# Fitting a minibinder to a PPPDE domain

How can a small protein cover exposed greasy side chains while satisfying the amides, hydroxyls and charges around them? A loop-rich site on a PPPDE domain-containing protein from Leotiomycetes poses this problem for a 91-residue minibinder. All structures here are predicted, and the binding outcomes are computed from them rather than measured.

Target sequence: MSREILLVVYHQSLNTPAHWTMFIPNSDGDVQGKKIHAVGNPFQGYQLEIAEYDISKDGRKYEIISLGTINDNGLSQLDTKARSIPAPGVSKNPLNRFEVDNCQSWLKRYVDLLVKDGVMAQPARDALDNAPRI

Starting binder: PTNQEFLIAFLKKFGFDLKFKSHEVVKSKDGYEVHIYRASIKYIQDGKEETSDLEVIKHRDIVEAKKKSGKINDKLLDTVEYIFFFFLNNN

A model of the two together, with the target as the first chain:
Amino acid sequence: MSREILLVVYHQSLNTPAHWTMFIPNSDGDVQGKKIHAVGNPFQGYQLEIAEYDISKDGRKYEIISLGTINDNGLSQLDTKARSIPAPGVSKNPLNRFEVDNCQSWLKRYVDLLVKDGVMAQPARDALDNAPRI
Amino acid sequence: PTNQEFLIAFLKKFGFDLKFKSHEVVKSKDGYEVHIYRASIKYIQDGKEETSDLEVIKHRDIVEAKKKSGKINDKLLDTVEYIFFFFLNNN
């Protein structure tokens, strides 16, 4: 009755922040599942995307970090709680690449909410704090 | 409008006047396409208007801008590379 939840870190060019995506496999070890992330850039703003996804077809280099497990009750709350957190808008200073509100800071706020509400355990927050920013 | 047209417009907002010279696509050993853009770029550096030639290489989601000639400094080159990244990768 639980599912491992993953952080997928997509590595990009040197000095460009990595893209972070929460991924919920259809079953443990599956490359198909659901992604929850903020999509966009600081120049144009971001939008929340919740979509079916095949991680193997992305084409980007990536690494996977476990965010722990959540039960069926927690799984049922993910979408609604994601929608409650505003996606980052257009940045006033988009060239300040590690200080702008972006996909990483949005995901940190989302996981903070999930931990506060008991959907995820504290180690998920620690995993984001230690995840590669590049 | 194409991604190149949007890229040129955003670069102008940040003080860069870019002209594309060529775009090549080759296949790397990993089976993915490598896009190679060659361009000239005009900018202000140390109070003077200057032009440099760039090569920008996209392989998967990695985008790297390299100076091929001219005096563009690393800070400006990094900025150009960063803007290229967002407009070449459809994010």

The starting binder lays helix 2 across target Gln12, Thr16, Phe43, Leu95 and Arg97, with helix 1 alongside. Each candidate is compared with the baseline, the best design so far.

## Candidate 1

Q: Is the variant with p.Phe6Ile and p.Phe86Asn a weaker or stronger predicted partner for the target?

A: Stronger, the prediction suggests, and both mutations enter the baseline. In binder helix 1, Phe6 has no stable contact, while Ile6 grazes target Gln44. In helix 2, Phe86 rests against target Asn41, Pro42 and Phe43; Asn86 gives up Pro42 but adds a backbone hydrogen bond to Asn41. Binder Asp78 loses its backbone bond to target Arg97. A small amide may suit this partly polar edge, but neither mutation can be credited alone.

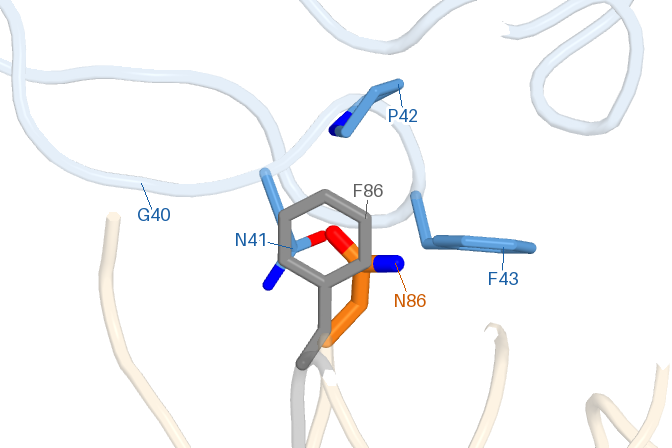
Binder p.Phe86Asn, with the old side chain gray, the new one orange, and target Gly40, Asn41, Pro42 and Phe43 blue. Only one of the repeated predictions is pictured each time, with dashes for its possible hydrogen bonds; some don't hold up in repeat predictions, and the text doesn't count them.

## Candidate 2

Q: Could you assess whether p.Tyr82Gln makes a better or worse predicted binder?

A: A far worse one, as computed, so Tyr82 stays. This helix 2 ring lies against target Phe43, Leu95 and Arg97. The glutamine variant cannot be placed reliably, so its contacts are unknown. A smaller, polar side chain probably covers this patch poorly.

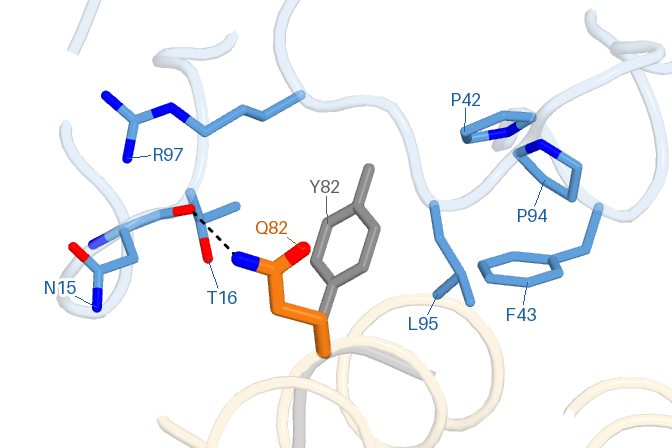
The site of binder p.Tyr82Gln, with target Phe43, Leu95 and Arg97.

## Candidate 3

Q: Is it true that p.Ile83Leu is predicted to bind more poorly than the baseline?

A: Yes, predicted binding weakens, and Ile83 stays. From helix 2, it touches target Phe43 and Leu95, whereas leucine reaches only Phe43. Binder Phe87 also loses target Phe43 and Gln44. Since leucine and isoleucine are isomers, shape is the likely cause.

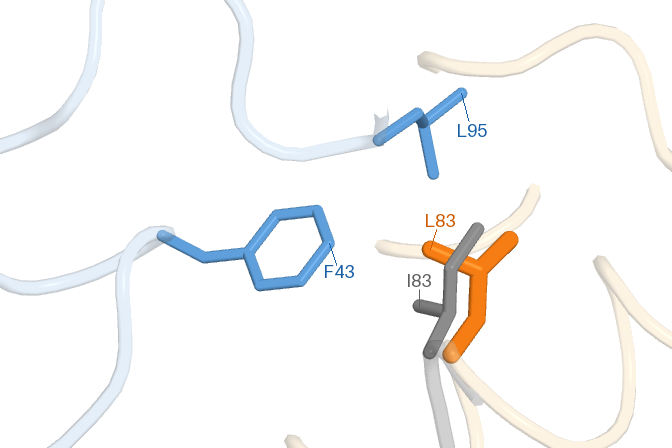
Binder p.Ile83Leu beside target Phe43 and Leu95.

## Candidate 4

Q: Do p.Asp78Tyr and p.Phe87His together give a weaker or stronger modelled partner?

A: Much weaker, as modelled, and neither helix 2 mutation is kept. Binder Asp78 forms a salt bridge with target Arg97, while Tyr78 leans on target Asn15. Binder Phe87 covers target Phe43 and Gln44, while His87 finds no lasting contact. Either loss could matter, and new packing by binder Arg60 and Ile62 apparently does not compensate.

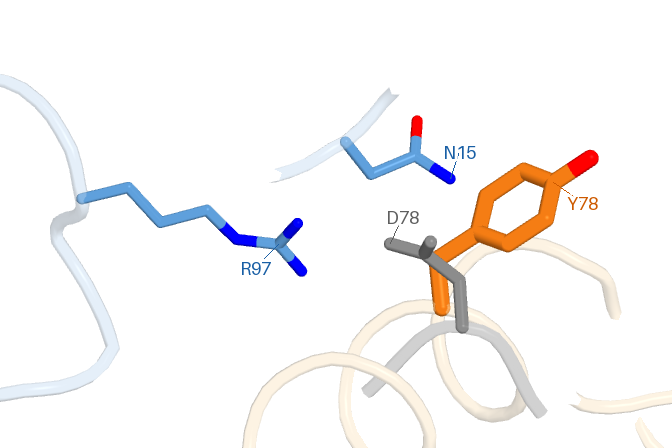
Binder p.Asp78Tyr near target Asn15 and Arg97.

## Candidate 5

Q: Does p.Asn90Gly turn this into a better or worse predicted binder?

A: Neither; predicted binding stays comparable, and the baseline keeps Asn90. Both residues merely brush target Gly40 and Asn41 from the binder's tail, so the amide probably contributes little.

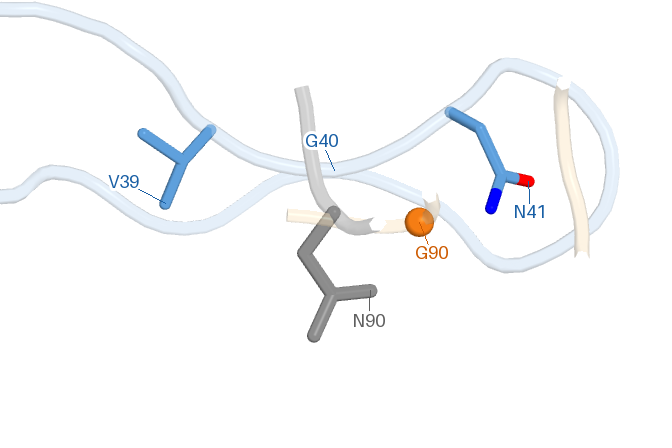
Binder p.Asn90Gly alongside target Val39, Gly40 and Asn41.

## Candidate 6

Q: Would a colleague be right to expect poorer binding from p.Tyr82Ile?

A: Yes, computed binding is weaker, so Tyr82 remains. Isoleucine still meets target Phe43, Leu95 and Arg97. Binder Tyr32 even gains target Gly59, and binder Glu81 forms a salt bridge with target Arg97. These contacts do not explain the decline, though a broad ring may fit more closely.

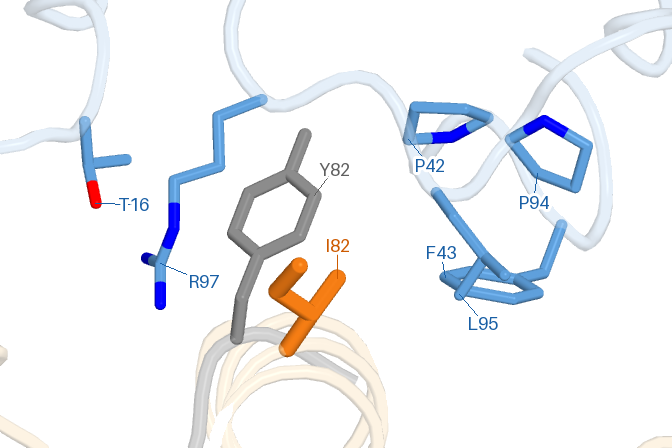
Binder p.Tyr82Ile among target Thr16, Phe43, Leu95 and Arg97.

## Candidate 7

Q: Is the p.Arg60Tyr variant a weaker or stronger predicted partner?

A: Apparently neither, by the prediction, and the baseline stands. In a binder loop, Arg60 skims target Asp58 and Gly59, while tyrosine settles against target Gly59 and the target's own Arg60. Extra packing at this polar spot seems to add little.

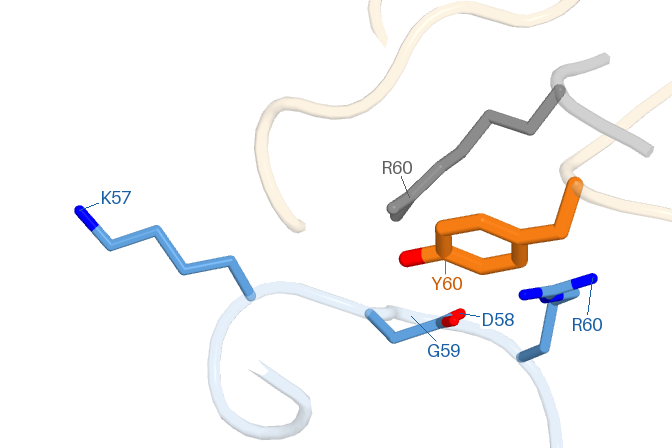
Binder p.Arg60Tyr by target Lys57, Asp58, Gly59 and Arg60.

## Candidate 8

Q: Could you judge whether p.Asp78Leu gives a better or worse modelled binder?

A: A worse one, as modelled, so Asp78 stays. Its salt bridge from helix 2 to target Arg97 gives way to a glancing touch. Leucine offers neither charge nor side-chain hydrogen bonds, which probably leaves it ill suited to these polar surroundings.

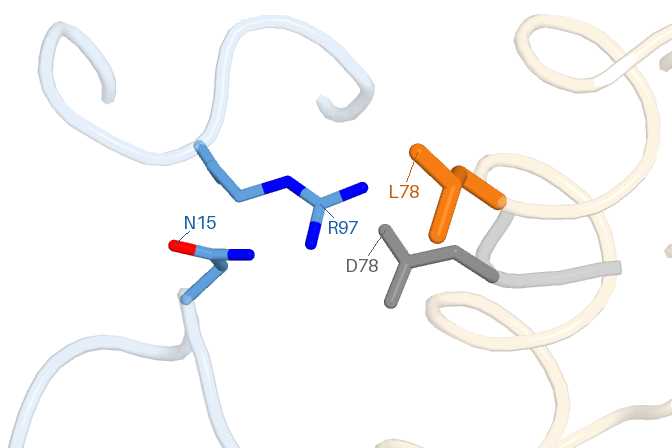
Binder p.Asp78Leu with target Asn15 and Arg97.

## Candidate 9

Q: Is it true that p.Phe10Ile is predicted to bind more poorly than the baseline?

A: No, it is predicted to bind more strongly, and it carries forward. In helix 1, Phe10 contacts target Phe43, while Ile10 reaches both Phe43 and Gln44. Binder Arg60 gains target Gly59, and binder Phe87 loses target Phe43. The smaller hydrophobic side chain may fit more easily beside the target's ring.

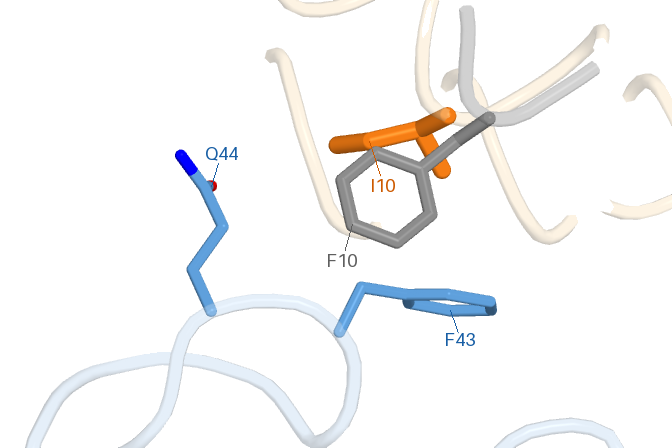
Binder p.Phe10Ile next to target Phe43 and Gln44.

## Candidate 10

Q: Is p.Ile83Val expected to make a weaker or stronger partner?

A: Weaker, the computation suggests, so Ile83 remains. Valine, a carbon shorter, keeps target Phe43 but loses Leu95, just as leucine does. Binder Ile10 also loses target Gln44, although binder Asp78 regains its backbone bond to target Arg97. Both substitutions suggest that position 83 needs to span the hydrophobic patch.

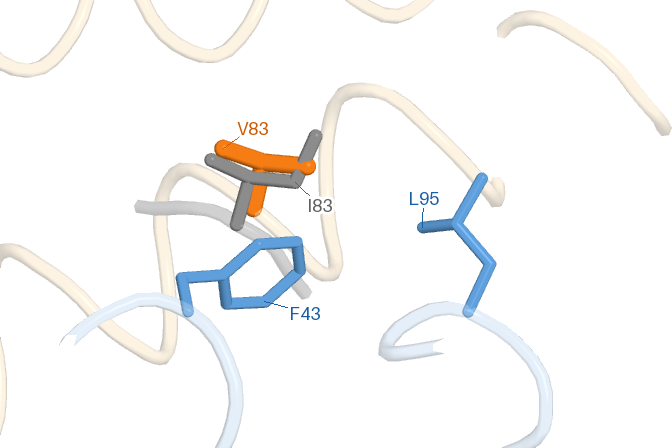
Binder p.Ile83Val with target Phe43 and Leu95.

## Candidate 11

Q: Does p.Asn86Asp make a better or worse predicted binder?

A: A far worse one, by the prediction, and it is dropped. Binder Asn86 sits against target Asn41 and Phe43, with a backbone hydrogen bond to Asn41. The variant has no trustworthy placement to compare. Aspartate is nearly the same shape, so the cost of partly burying a charge is a plausible cause.

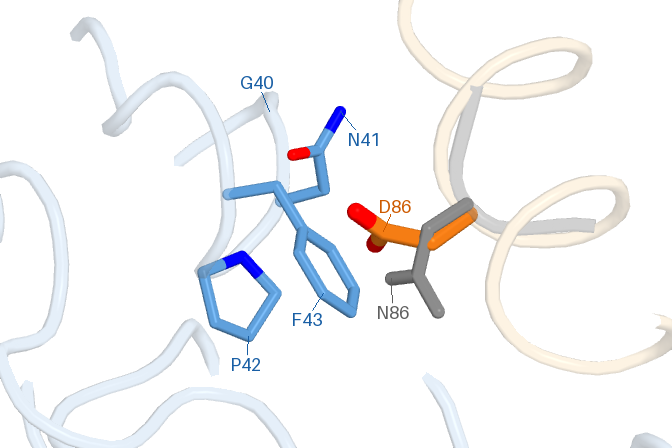
Binder p.Asn86Asp, laid onto the earlier design's pose, beside target Gly40, Asn41, Pro42 and Phe43.

## Candidate 12

Q: Would a colleague be right to expect poorer binding from p.Phe85Val?

A: No, modelled binding is stronger, and Val85 joins the baseline. Both side chains contact target Gln12 and Thr16 from helix 2. Binder Tyr32 now meets target Gly59, and binder Arg60 rests on target Arg60 and hydrogen-bonds to its backbone, while binder Ile10 loses target Gln44. Less bulk may let neighbouring parts of the binder settle closer.

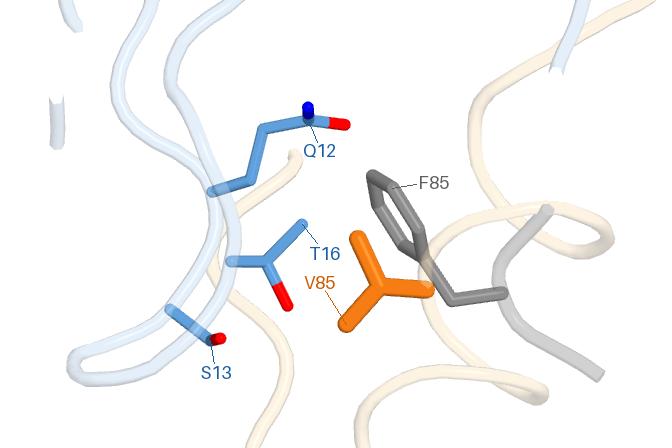
Binder p.Phe85Val near target Gln12, Ser13 and Thr16.

## Candidate 13

Q: Is the variant with p.Asp61Tyr and p.Asn90Asp a weaker or stronger predicted partner?

A: Weaker, as computed, and neither loop mutation is kept. Binder Asp61 leans on target Arg60; Tyr61 adds target Asp58 and a backbone hydrogen bond to target Ser13. Binder Asn90 has no persistent contact, whereas Asp90 touches target Gly40 and hydrogen-bonds to Asn41. Binder Val63 and Val85 also gain target Ser13, but the contacts just acquired by binder Tyr32 and Arg60 disappear. Those losses may outweigh the gains, though the two mutations' effects cannot be separated.

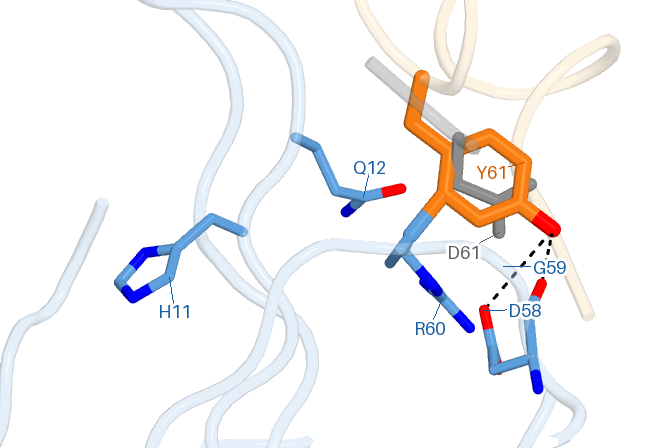
Binder p.Asp61Tyr among target His11, Gln12, Asp58 and Arg60.

## Candidate 14

Q: Could you assess whether p.Asp61Gly gives a better or worse modelled binder?

A: A better one, as modelled, and it becomes the baseline. Where binder Asp61 presses on target Arg60, glycine only grazes target His11, Gln12 and Arg60. New hydrogen bonds join binder Glu81 to target Ser13 and binder Asn91 to target Arg60, although binder Asp78 loses its salt bridge and binder Arg60 sheds some contacts. Glycine may relax the loop, and it removes a charge that lies near target Asp58 in the starting design.

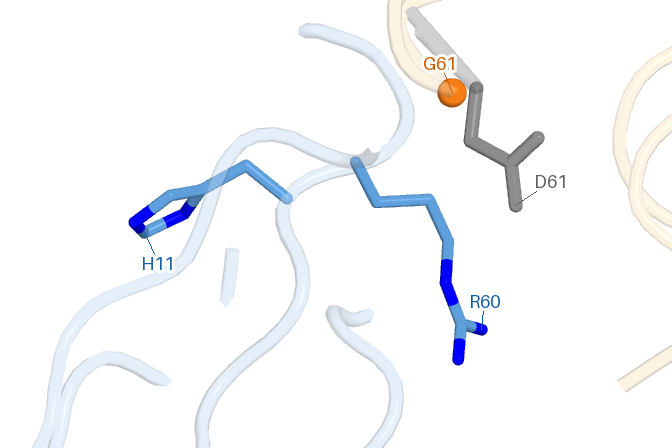
Binder p.Asp61Gly beside target His11 and Arg60.

## Candidate 15

Q: Is it true that p.Asn91Tyr is predicted to bind more poorly than the baseline?

A: No, predicted binding is comparable, and Asn91 stays. This terminal binder residue hydrogen-bonds to target Gln12 and Arg60 and touches His19. Tyrosine instead lies against target Tyr10, Gln12, His19 and Arg60. Both keep a backbone bond with target Gly40, and the added packing may offset the lost polar bonds.

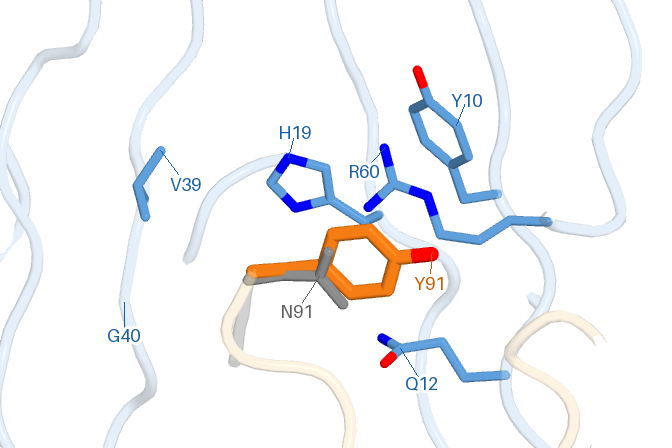
Binder p.Asn91Tyr among target Tyr10, Gln12, His19, Gly40 and Arg60.

## Candidate 16

Q: Do p.Tyr82Gln and p.Asn91Met give a weaker or stronger predicted partner?

A: Weaker, the prediction suggests, and neither is kept. Binder Tyr82 covers target Thr16, Phe43, Leu95 and Arg97 and hydrogen-bonds to the Pro94 backbone. Gln82 covers only Leu95 and Arg97, bonding to the Leu95 backbone. Binder Met91 holds none of Asn91's contacts, and binder Arg60 loses target Lys61, although binder Asp78 recovers its salt bridge. Candidate 2 points to the missing ring, but methionine may contribute too.

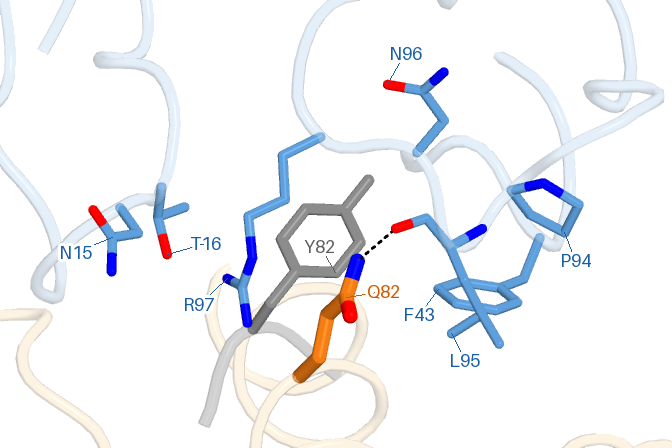
Binder p.Tyr82Gln with target Thr16, Phe43, Pro94, Leu95 and Arg97.

## What this target wants

Candidate 14 is the best overall, carrying p.Phe6Ile, p.Phe10Ile, p.Asp61Gly, p.Phe85Val and p.Phe86Asn. Its predicted binding is far better than the starting design's, and its interface is modelled with confidence.

Final binder: PTNQEILIAILKKFGFDLKFKSHEVVKSKDGYEVHIYRASIKYIQDGKEETSDLEVIKHRGIVEAKKKSGKINDKLLDTVEYIFVNFLNNN

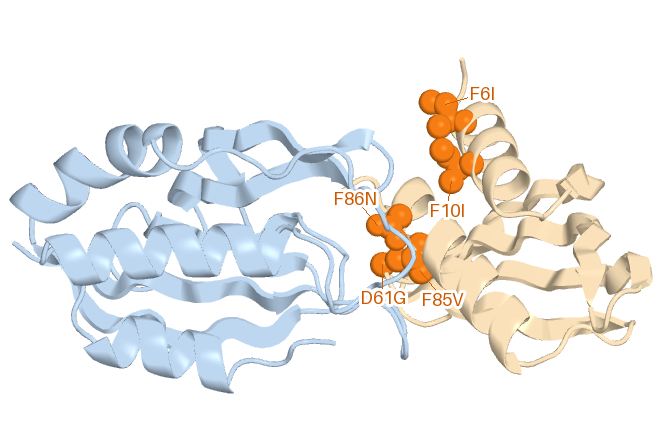
The whole final complex, with the target pale blue, the binder pale orange, and side chains that differ from the start as orange spheres.

The predictions favor hydrophobic cover over target Phe43 and Leu95, centred on an aromatic Tyr82 and a bridging Ile83 in the binder, flanked by its Ile10, Phe14, Thr79 and Phe87. Around this core, they favor polar Asp78 facing target Asn15 and Arg97, compact Val85 against target Gln12 and Thr16, neutral Asn86 beside target Asn41, and glycine at binder position 61. Binder positions 60, 90 and 91 tolerate the single mutations tried.

The predictions disfavor removing the binder's ring at 82, shortening or rebranching 83, making 78 hydrophobic, or placing a negative charge at 86. At positions 10 and 85, they prefer a smaller branched side chain to phenylalanine, so fit appears to matter more than bulk.